# Designing a minibinder along the edge of a thioesterase

A tyrosine sits at the end of an exposed strand in an acyl-CoA thioesterase from Hymenobacter, right beside a helix. That corner belongs to the site approached here by a 72-residue minibinder. All the structures and outcomes below come from computation, and none from experiment.

Target sequence: MLQVIKQIDVRFCEVDAMHIVWHGHYVKYLEDGREAFAREFGLGYHFLEQAGYGIPLVELVIDYKKAVRYGDTLAVETRYVPSATPKICFEYRIRDAASQQLVCTARTTQVFTNTQLQLQLMPPPCFTEWQQRWLPSLAPIV

Starting binder: GIEEFRFRVKDPYDTVQAAIDARKKVPGPPYDEDVRHTYTLRFVVEDGELILVVTQTTERLTPEQAEENLQN

Structure prediction before any mutation:
Amino acid sequence: MLQVIKQIDVRFCEVDAMHIVWHGHYVKYLEDGREAFAREFGLGYHFLEQAGYGIPLVELVIDYKKAVRYGDTLAVETRYVPSATPKICFEYRIRDAASQQLVCTARTTQVFTNTQLQLQLMPPPCFTEWQQRWLPSLAPIV
Amino acid sequence: GIEEFRFRVKDPYDTVQAAIDARKKVPGPPYDEDVRHTYTLRFVVEDGELILVVTQTTERLTPEQAEENLQN
Repeated sequence: MLQVIKQIDVRFCEVDAMHIVWHGHYVKYLEDGREAFAREFGLGYHFLEQAGYGIPLVELVIDYKKAVRYGDTLAVETRYVPSATPKICFEYRIRDAASQQLVCTARTTQVFTNTQLQLQLMPPPCFTEWQQRWLPSLAPIV
Repeated sequence: GIEEFRFRVKDPYDTVQAAIDARKKVPGPPYDEDVRHTYTLRFVVEDGELILVVTQTTERLTPEQAEENLQN
């Protein structure tokens, strides 16, 4: 199981007049989680871009549970979910760091494209190598 | 309830920004412990154009479901 936790302090510019985080910023908090995952495990935009691939987001599901306010600190847990198809799937749990209350859960799906945004139907070789390095239980034993 | 919204994507190279922009145009969550609010977003190609399909669902929960929702 591969996961990271990223702490994010809510900024004043992220809240509305009621000091509540505008819910659209949760999309960026999820991206921050993926960036932290990439820094730790090497799977991210930069890694794929160097090999000539894009990994655009194509699906996002967010369950909004609890409002977040200026002054709160969020713990964004980002967990890699293995897939049998050429996709990068993550699951997220965002908690208030102080209370540990769950404020939202989410899922994202990214696909592989070339530089012309053409969908790649086979996993890039660099991604297959990444899976073998980090997910040996999925590698064939031959 | 279920609501669906569709948007033409202006910049297909930045789907994260498209998702953020779509949130501006779709009603926000109620932040009610007795309601599950789910925002689902998918990018699809229709007639050669990239379309962002946004689905929002709201579901009133029983007390048992609300307790489970706080945990998951």

The tyrosine is target Tyr64. The binder's second strand pairs with target Val58 through Tyr64, while its first helix lies against target Val27 and Lys28. Each variant makes substitutions in the running best binder and is compared with it.

## The paired strands and their neighbours

Q: What does His37Ile+Leu41Ile do on the binder's pairing strand?

A: Computed binding goes down. Both positions keep their backbone hydrogen bonds, and Ile37 adds contact with target Tyr64, but binder Thr38 no longer rests against target Asp63. Isoleucine branches close to the backbone and may fit less comfortably, though either substitution could be responsible.

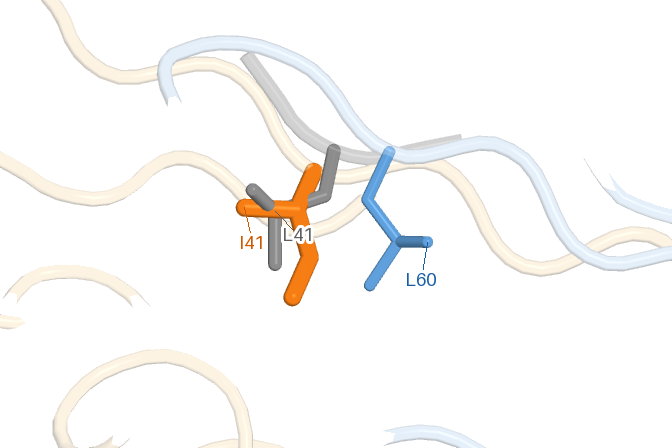
Leu41Ile beside target Leu60, with the old side chain gray, the new one orange and the target blue. Throughout, dashed lines are the polar contacts of just the one model drawn; the text goes by what most predictions agree on, which may be fewer bonds.

Q: How does Lys24Glu+Thr40Gly fare?

A: Predicted binding is about the same, so the starting design stays. In the binder's first helix, Glu24 reaches target Trp22, where lysine had no steady contact. On the strand, Gly40 gives up threonine's packing against target Val61. These changes may cancel, or both may matter little.

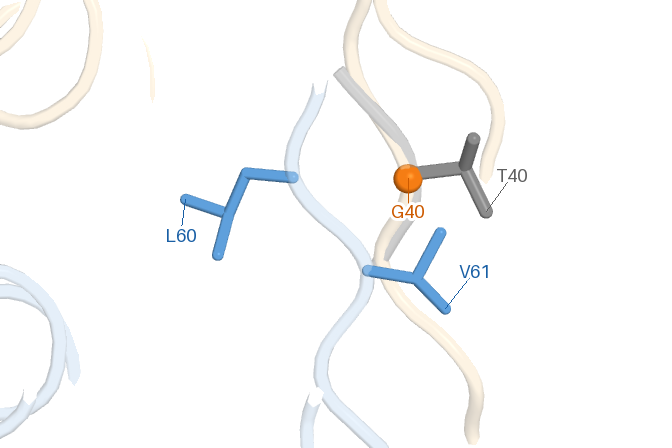
Thr40Gly near target Leu60 and Val61.

Q: What happens with Val16Arg+Phe43Asn?

A: The variant is less likely to bind, by the model. Arg16, in the first helix, forms a salt bridge with target Glu31 but loses valine's contact with target Leu57. Asn43 hydrogen-bonds to that leucine's backbone, while binder Tyr39 and Leu41 lose their packing on the target strand. The new polar bonds apparently do not repay the lost hydrophobic contact.

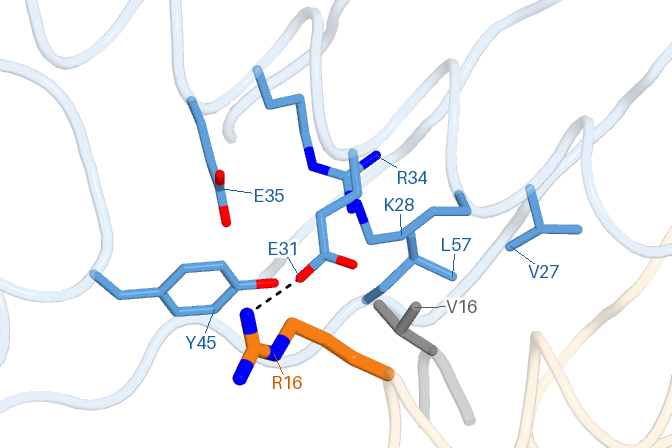
Val16Arg among target Glu31, Tyr45 and Leu57.

Q: And Leu41Phe+Leu70Phe?

A: Computed binding barely moves, and neither is kept. Phe41 retains target Leu60 and extends to Ile62, suggesting room for a ring on this hydrophobic surface. In the binder's second helix, Phe70 meets target Lys65, where leucine only grazed Leu102.

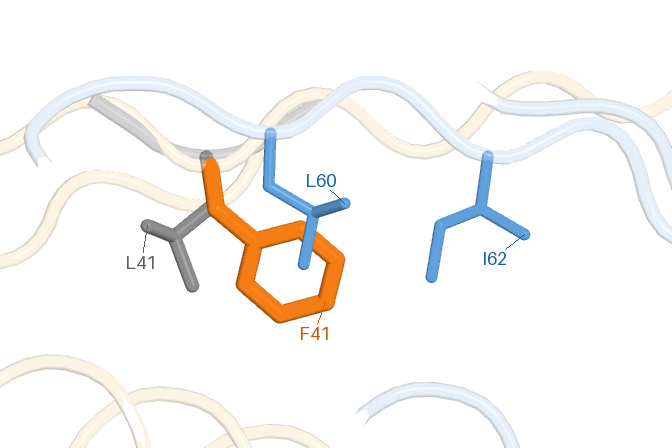
Leu41Phe with target Leu60 and Ile62.

Q: What comes of Thr38Ala+Gln71Glu?

A: The pair is predicted to diminish binding. Alanine lacks the hydroxyl that linked Thr38 to target Asp63, and Glu71 loses the second helix's backbone hydrogen bond to target Arg93. Binder Arg36 gains a salt bridge with Asp63, seemingly too little compensation.

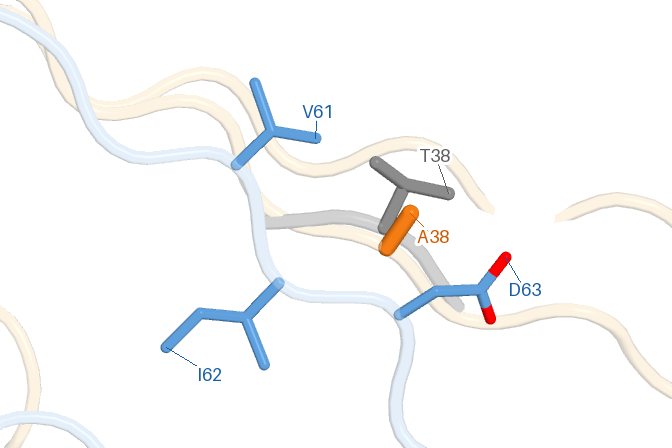
Thr38Ala alongside target Val61, Ile62 and Asp63.

## The first helix and its surroundings

Q: What is the effect of Pro12Tyr+Tyr13Trp, in the loop before this helix?

A: Computed binding drops sharply. Both positions still touch target Leu117, and Trp13 also reaches target Thr115, so the contacts do not explain the fall. Perhaps the loop needs proline's rigidity or cannot accommodate the added bulk.

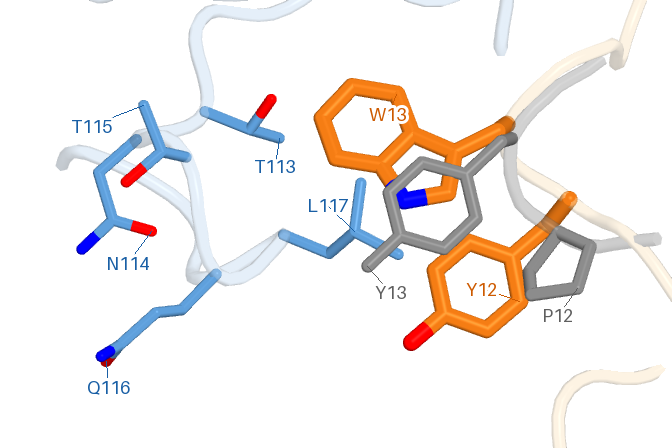
Pro12Tyr+Tyr13Trp near target Thr115 and Leu117.

Q: How about Thr15Leu+Lys24Trp?

A: This is expected to be a weaker binder. Leu15 touches target Leu57, Val58 and Leu60, and Trp24 meets target Trp22. However, threonine's hydrogen bond to the Leu57 backbone disappears, as does binder Val16's contact with that residue. Covering a backbone polar group while removing its partner may be costly.

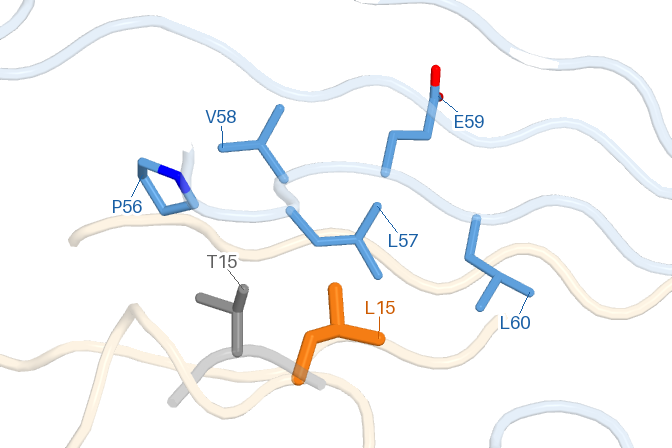
Thr15Leu beside target Leu57, Val58 and Leu60.

Q: Where does Ala19Ile+Pro30Asp lead?

A: It is predicted to boost binding and becomes the running best. Ala19 scarcely reached target Val27 and Leu60, whereas isoleucine sits against both, plausibly filling a hydrophobic gap between the target's helix and strand. Loop position 30 has no steady target contact before or after, but binder Glu33 gains a salt bridge with target Lys66, so Asp30 may contribute indirectly.

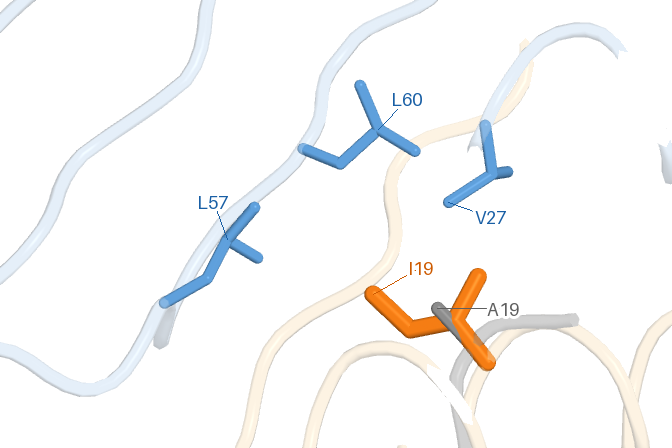
Ala19Ile with target Val27, Leu57 and Leu60.

Q: What does Thr15Phe+Thr38Trp do?

A: By the model, the variant is far less likely to bind. The rings touch target Pro56, Leu57 and Asp63, but the threonines' hydrogen bonds are gone, and binder Val16 again loses Leu57. Binder Arg36 pairs with Asp63 while coming close to the like charge of target Lys65. Together with the earlier variants, this suggests that small hydroxyl side chains suit these positions.

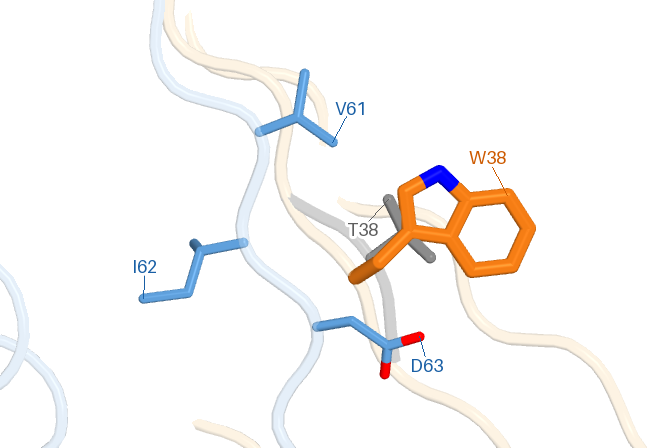
Thr38Trp alongside target Val61, Ile62 and Asp63.

## The middle of the pairing strand

Q: How does Leu41Ile+Leu70Phe turn out?

A: Computed binding falls. Ile41 keeps leucine's contacts with target Leu60, Phe70 lies against target Lys65 and Lys66, and the backbone bond to target Arg93 passes from binder Gln71 to Asn72. The contacts offer no clear cause. Suspicion falls on Ile41, since both variants carrying it lose ground, while Phe70 was tolerated alongside Phe41.

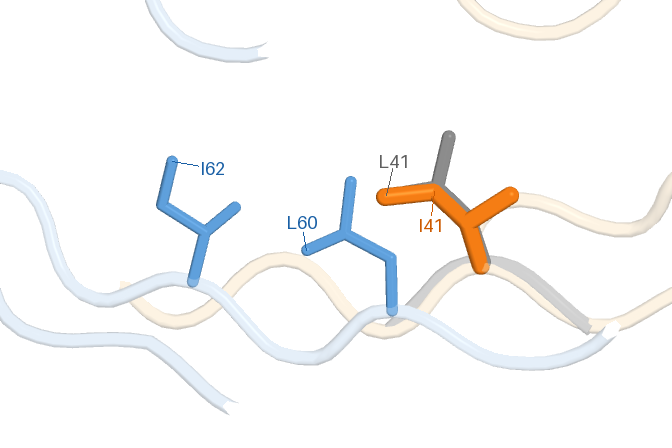
Leu41Ile near target Leu60 and Ile62.

Q: What follows from Tyr39Trp+Asn72Asp?

A: A much weaker binder is expected. Trp39 keeps the strand pairing and touches target Ile62 as well as Tyr64. At the binder's tip, previously in loose contact, Asp72 forms a salt bridge with target Lys65. Meanwhile, binder Arg42 loses its salt bridge with target Glu59, and binder Gln71 its bond to target Arg93.

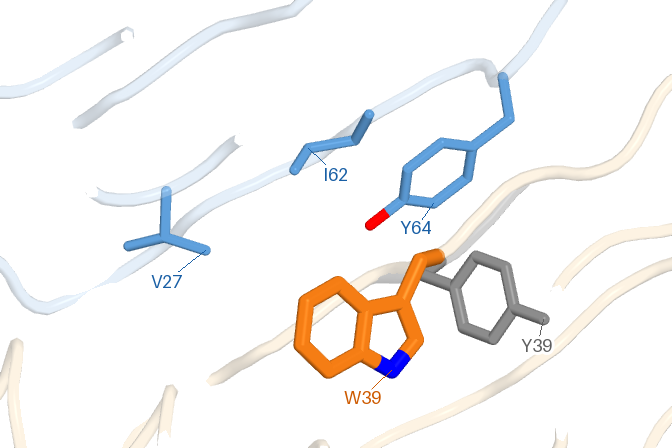
Tyr39Trp among target Val27, Ile62 and Tyr64.

Q: And Tyr39Trp+Arg42Lys?

A: Computed binding goes down steeply. Lys42 touches target Glu59 without arginine's salt bridge. Trp39 still meets target Tyr64, but binder Arg23, Glu33 and Gln71 lose contacts with target Tyr64, Lys66 and Arg93, respectively. Tryptophan is common to both large drops, suggesting that its bulk disturbs the surrounding fit.

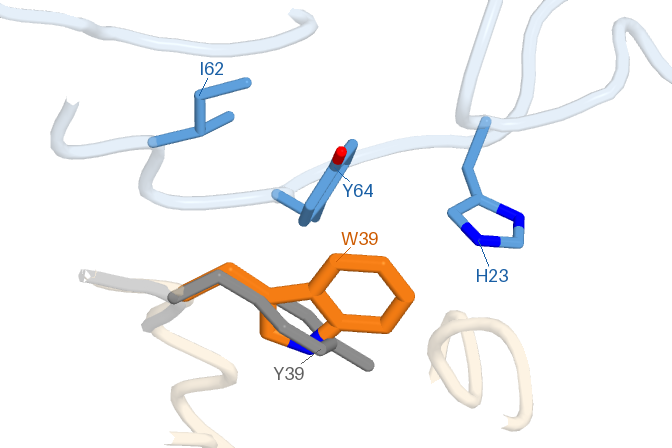
Tyr39Trp with target His23, Ile62 and Tyr64.

## Around target His23 and Tyr64

Q: What does Arg23Leu+His37Asp change?

A: The variant is more likely to bind, by the model, and takes over as the running best. Binder Arg23 touched target Trp22 and hydrogen-bonded to His23 and Tyr64; leucine simply rests against that histidine. Asp37 preserves the backbone pairing with Tyr64, which binder Tyr31 now touches, although binder Glu33 loses its salt bridge. A smaller, uncharged residue may let this aromatic corner settle, or aspartate may suit the nearby target lysines. Their effects cannot be separated here.

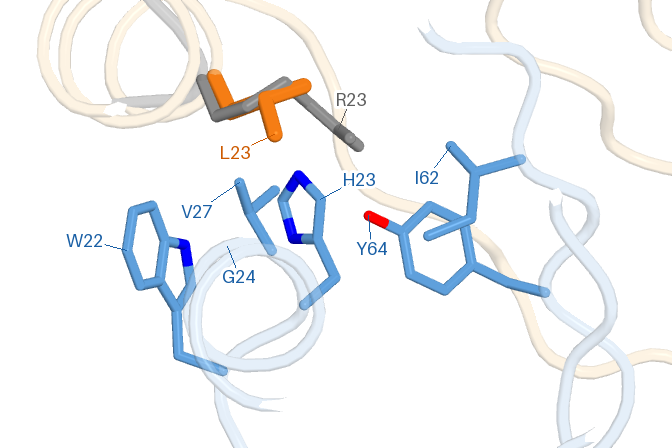
Arg23Leu among target Trp22, His23 and Tyr64.

Q: What about Tyr31Trp+Arg42Ser?

A: Predicted binding holds level, so the running best stands. In the binder's loop, Trp31 adds target His23 and Tyr26 to tyrosine's contacts with Tyr64, Lys66 and Ala67. Ser42 replaces the salt bridge to target Glu59 with a hydrogen bond, hinting that the charge is dispensable.

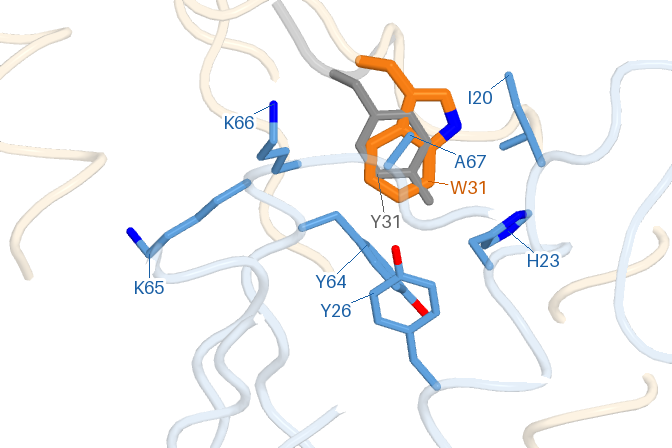
Tyr31Trp near target His23, Tyr26, Tyr64 and Lys66.

Q: How does Leu23Phe+Tyr39Phe compare?

A: It is about as likely to bind, by the model, and is not carried forward. Phe23 spreads beyond target His23 to Trp22, Gly24 and Val27. Phe39 keeps tyrosine's contacts with target Ile62 and Tyr64, so the hydroxyl appears unnecessary.

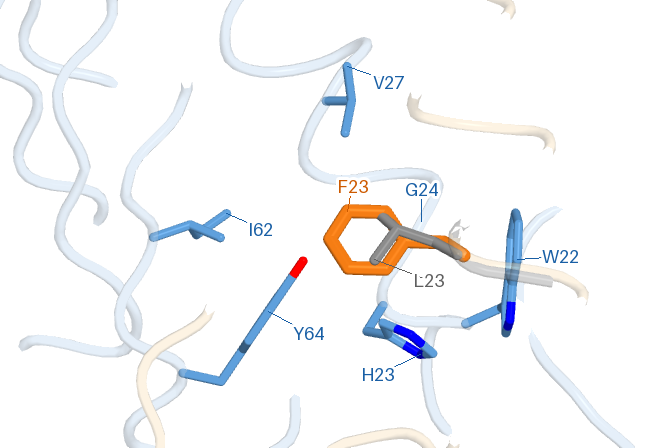
Leu23Phe against target Trp22, His23, Gly24 and Val27.

Q: What results from Pro29Ile+Tyr31Trp?

A: Computed binding is essentially unchanged, and the running best remains. Like proline, Ile29 touches target His23 and Tyr64. Trp31 adds target Tyr26 and Lys65, and binder Leu23 reaches target Trp22. This loop seems to tolerate larger side chains without profiting from them.

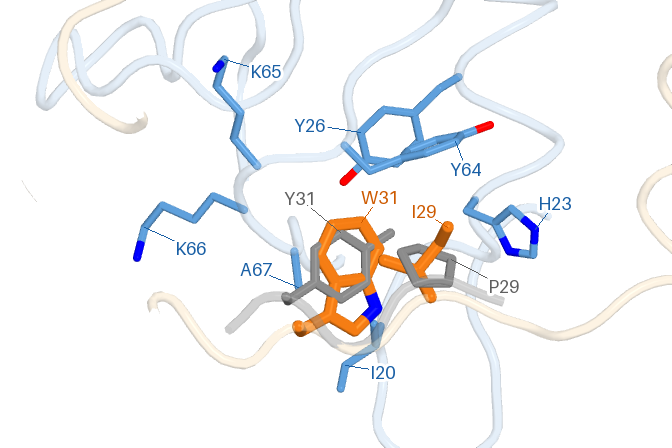
Pro29Ile+Tyr31Trp around target His23, Tyr26 and Tyr64.

## The whole interface

The best design overall carries Ala19Ile+Arg23Leu+Pro30Asp+His37Asp. It is expected to be a far stronger binder than the starting design, and its interface is predicted with confidence.

Final binder: GIEEFRFRVKDPYDTVQAIIDALKKVPGPDYDEDVRDTYTLRFVVEDGELILVVTQTTERLTPEQAEENLQN

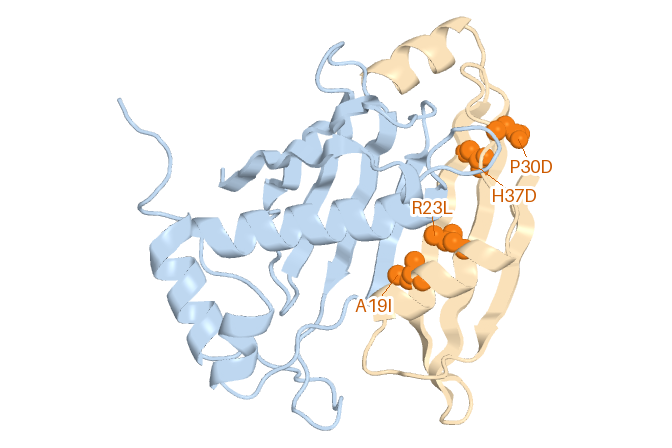
The final complex, with the target pale blue, the binder pale orange and the substituted side chains as orange spheres.

What does this target want? The predictions favor backbone pairing from binder positions 37, 39, 41 and 43 to target Tyr64, Ile62, Leu60 and Val58. Tyrosine or phenylalanine suits 39, leucine or phenylalanine suits 41, and phenylalanine is best retained at 43. They also favor keeping binder Thr15 and Thr38 as hydrogen-bond partners for the target's Leu57 backbone and Asp63.

In the binder's first helix, the preferred pattern is isoleucine at 19, between target Val27 and Leu60, and a hydrophobic residue at 23, against target His23. These arrived with Asp30 and Asp37, which may share the credit. An aromatic residue at binder position 31 covers target Tyr64 and the loop beyond it.

Although each was tested with a partner, the predictions argue against tryptophan at binder position 39, isoleucine at 41, bulky replacements for Thr15 or Thr38, enlarging Pro12 and Tyr13 together, and making both 16 and 43 polar. Extra contact alone is a poor guide to computed binding here, especially when it displaces an existing hydrogen bond.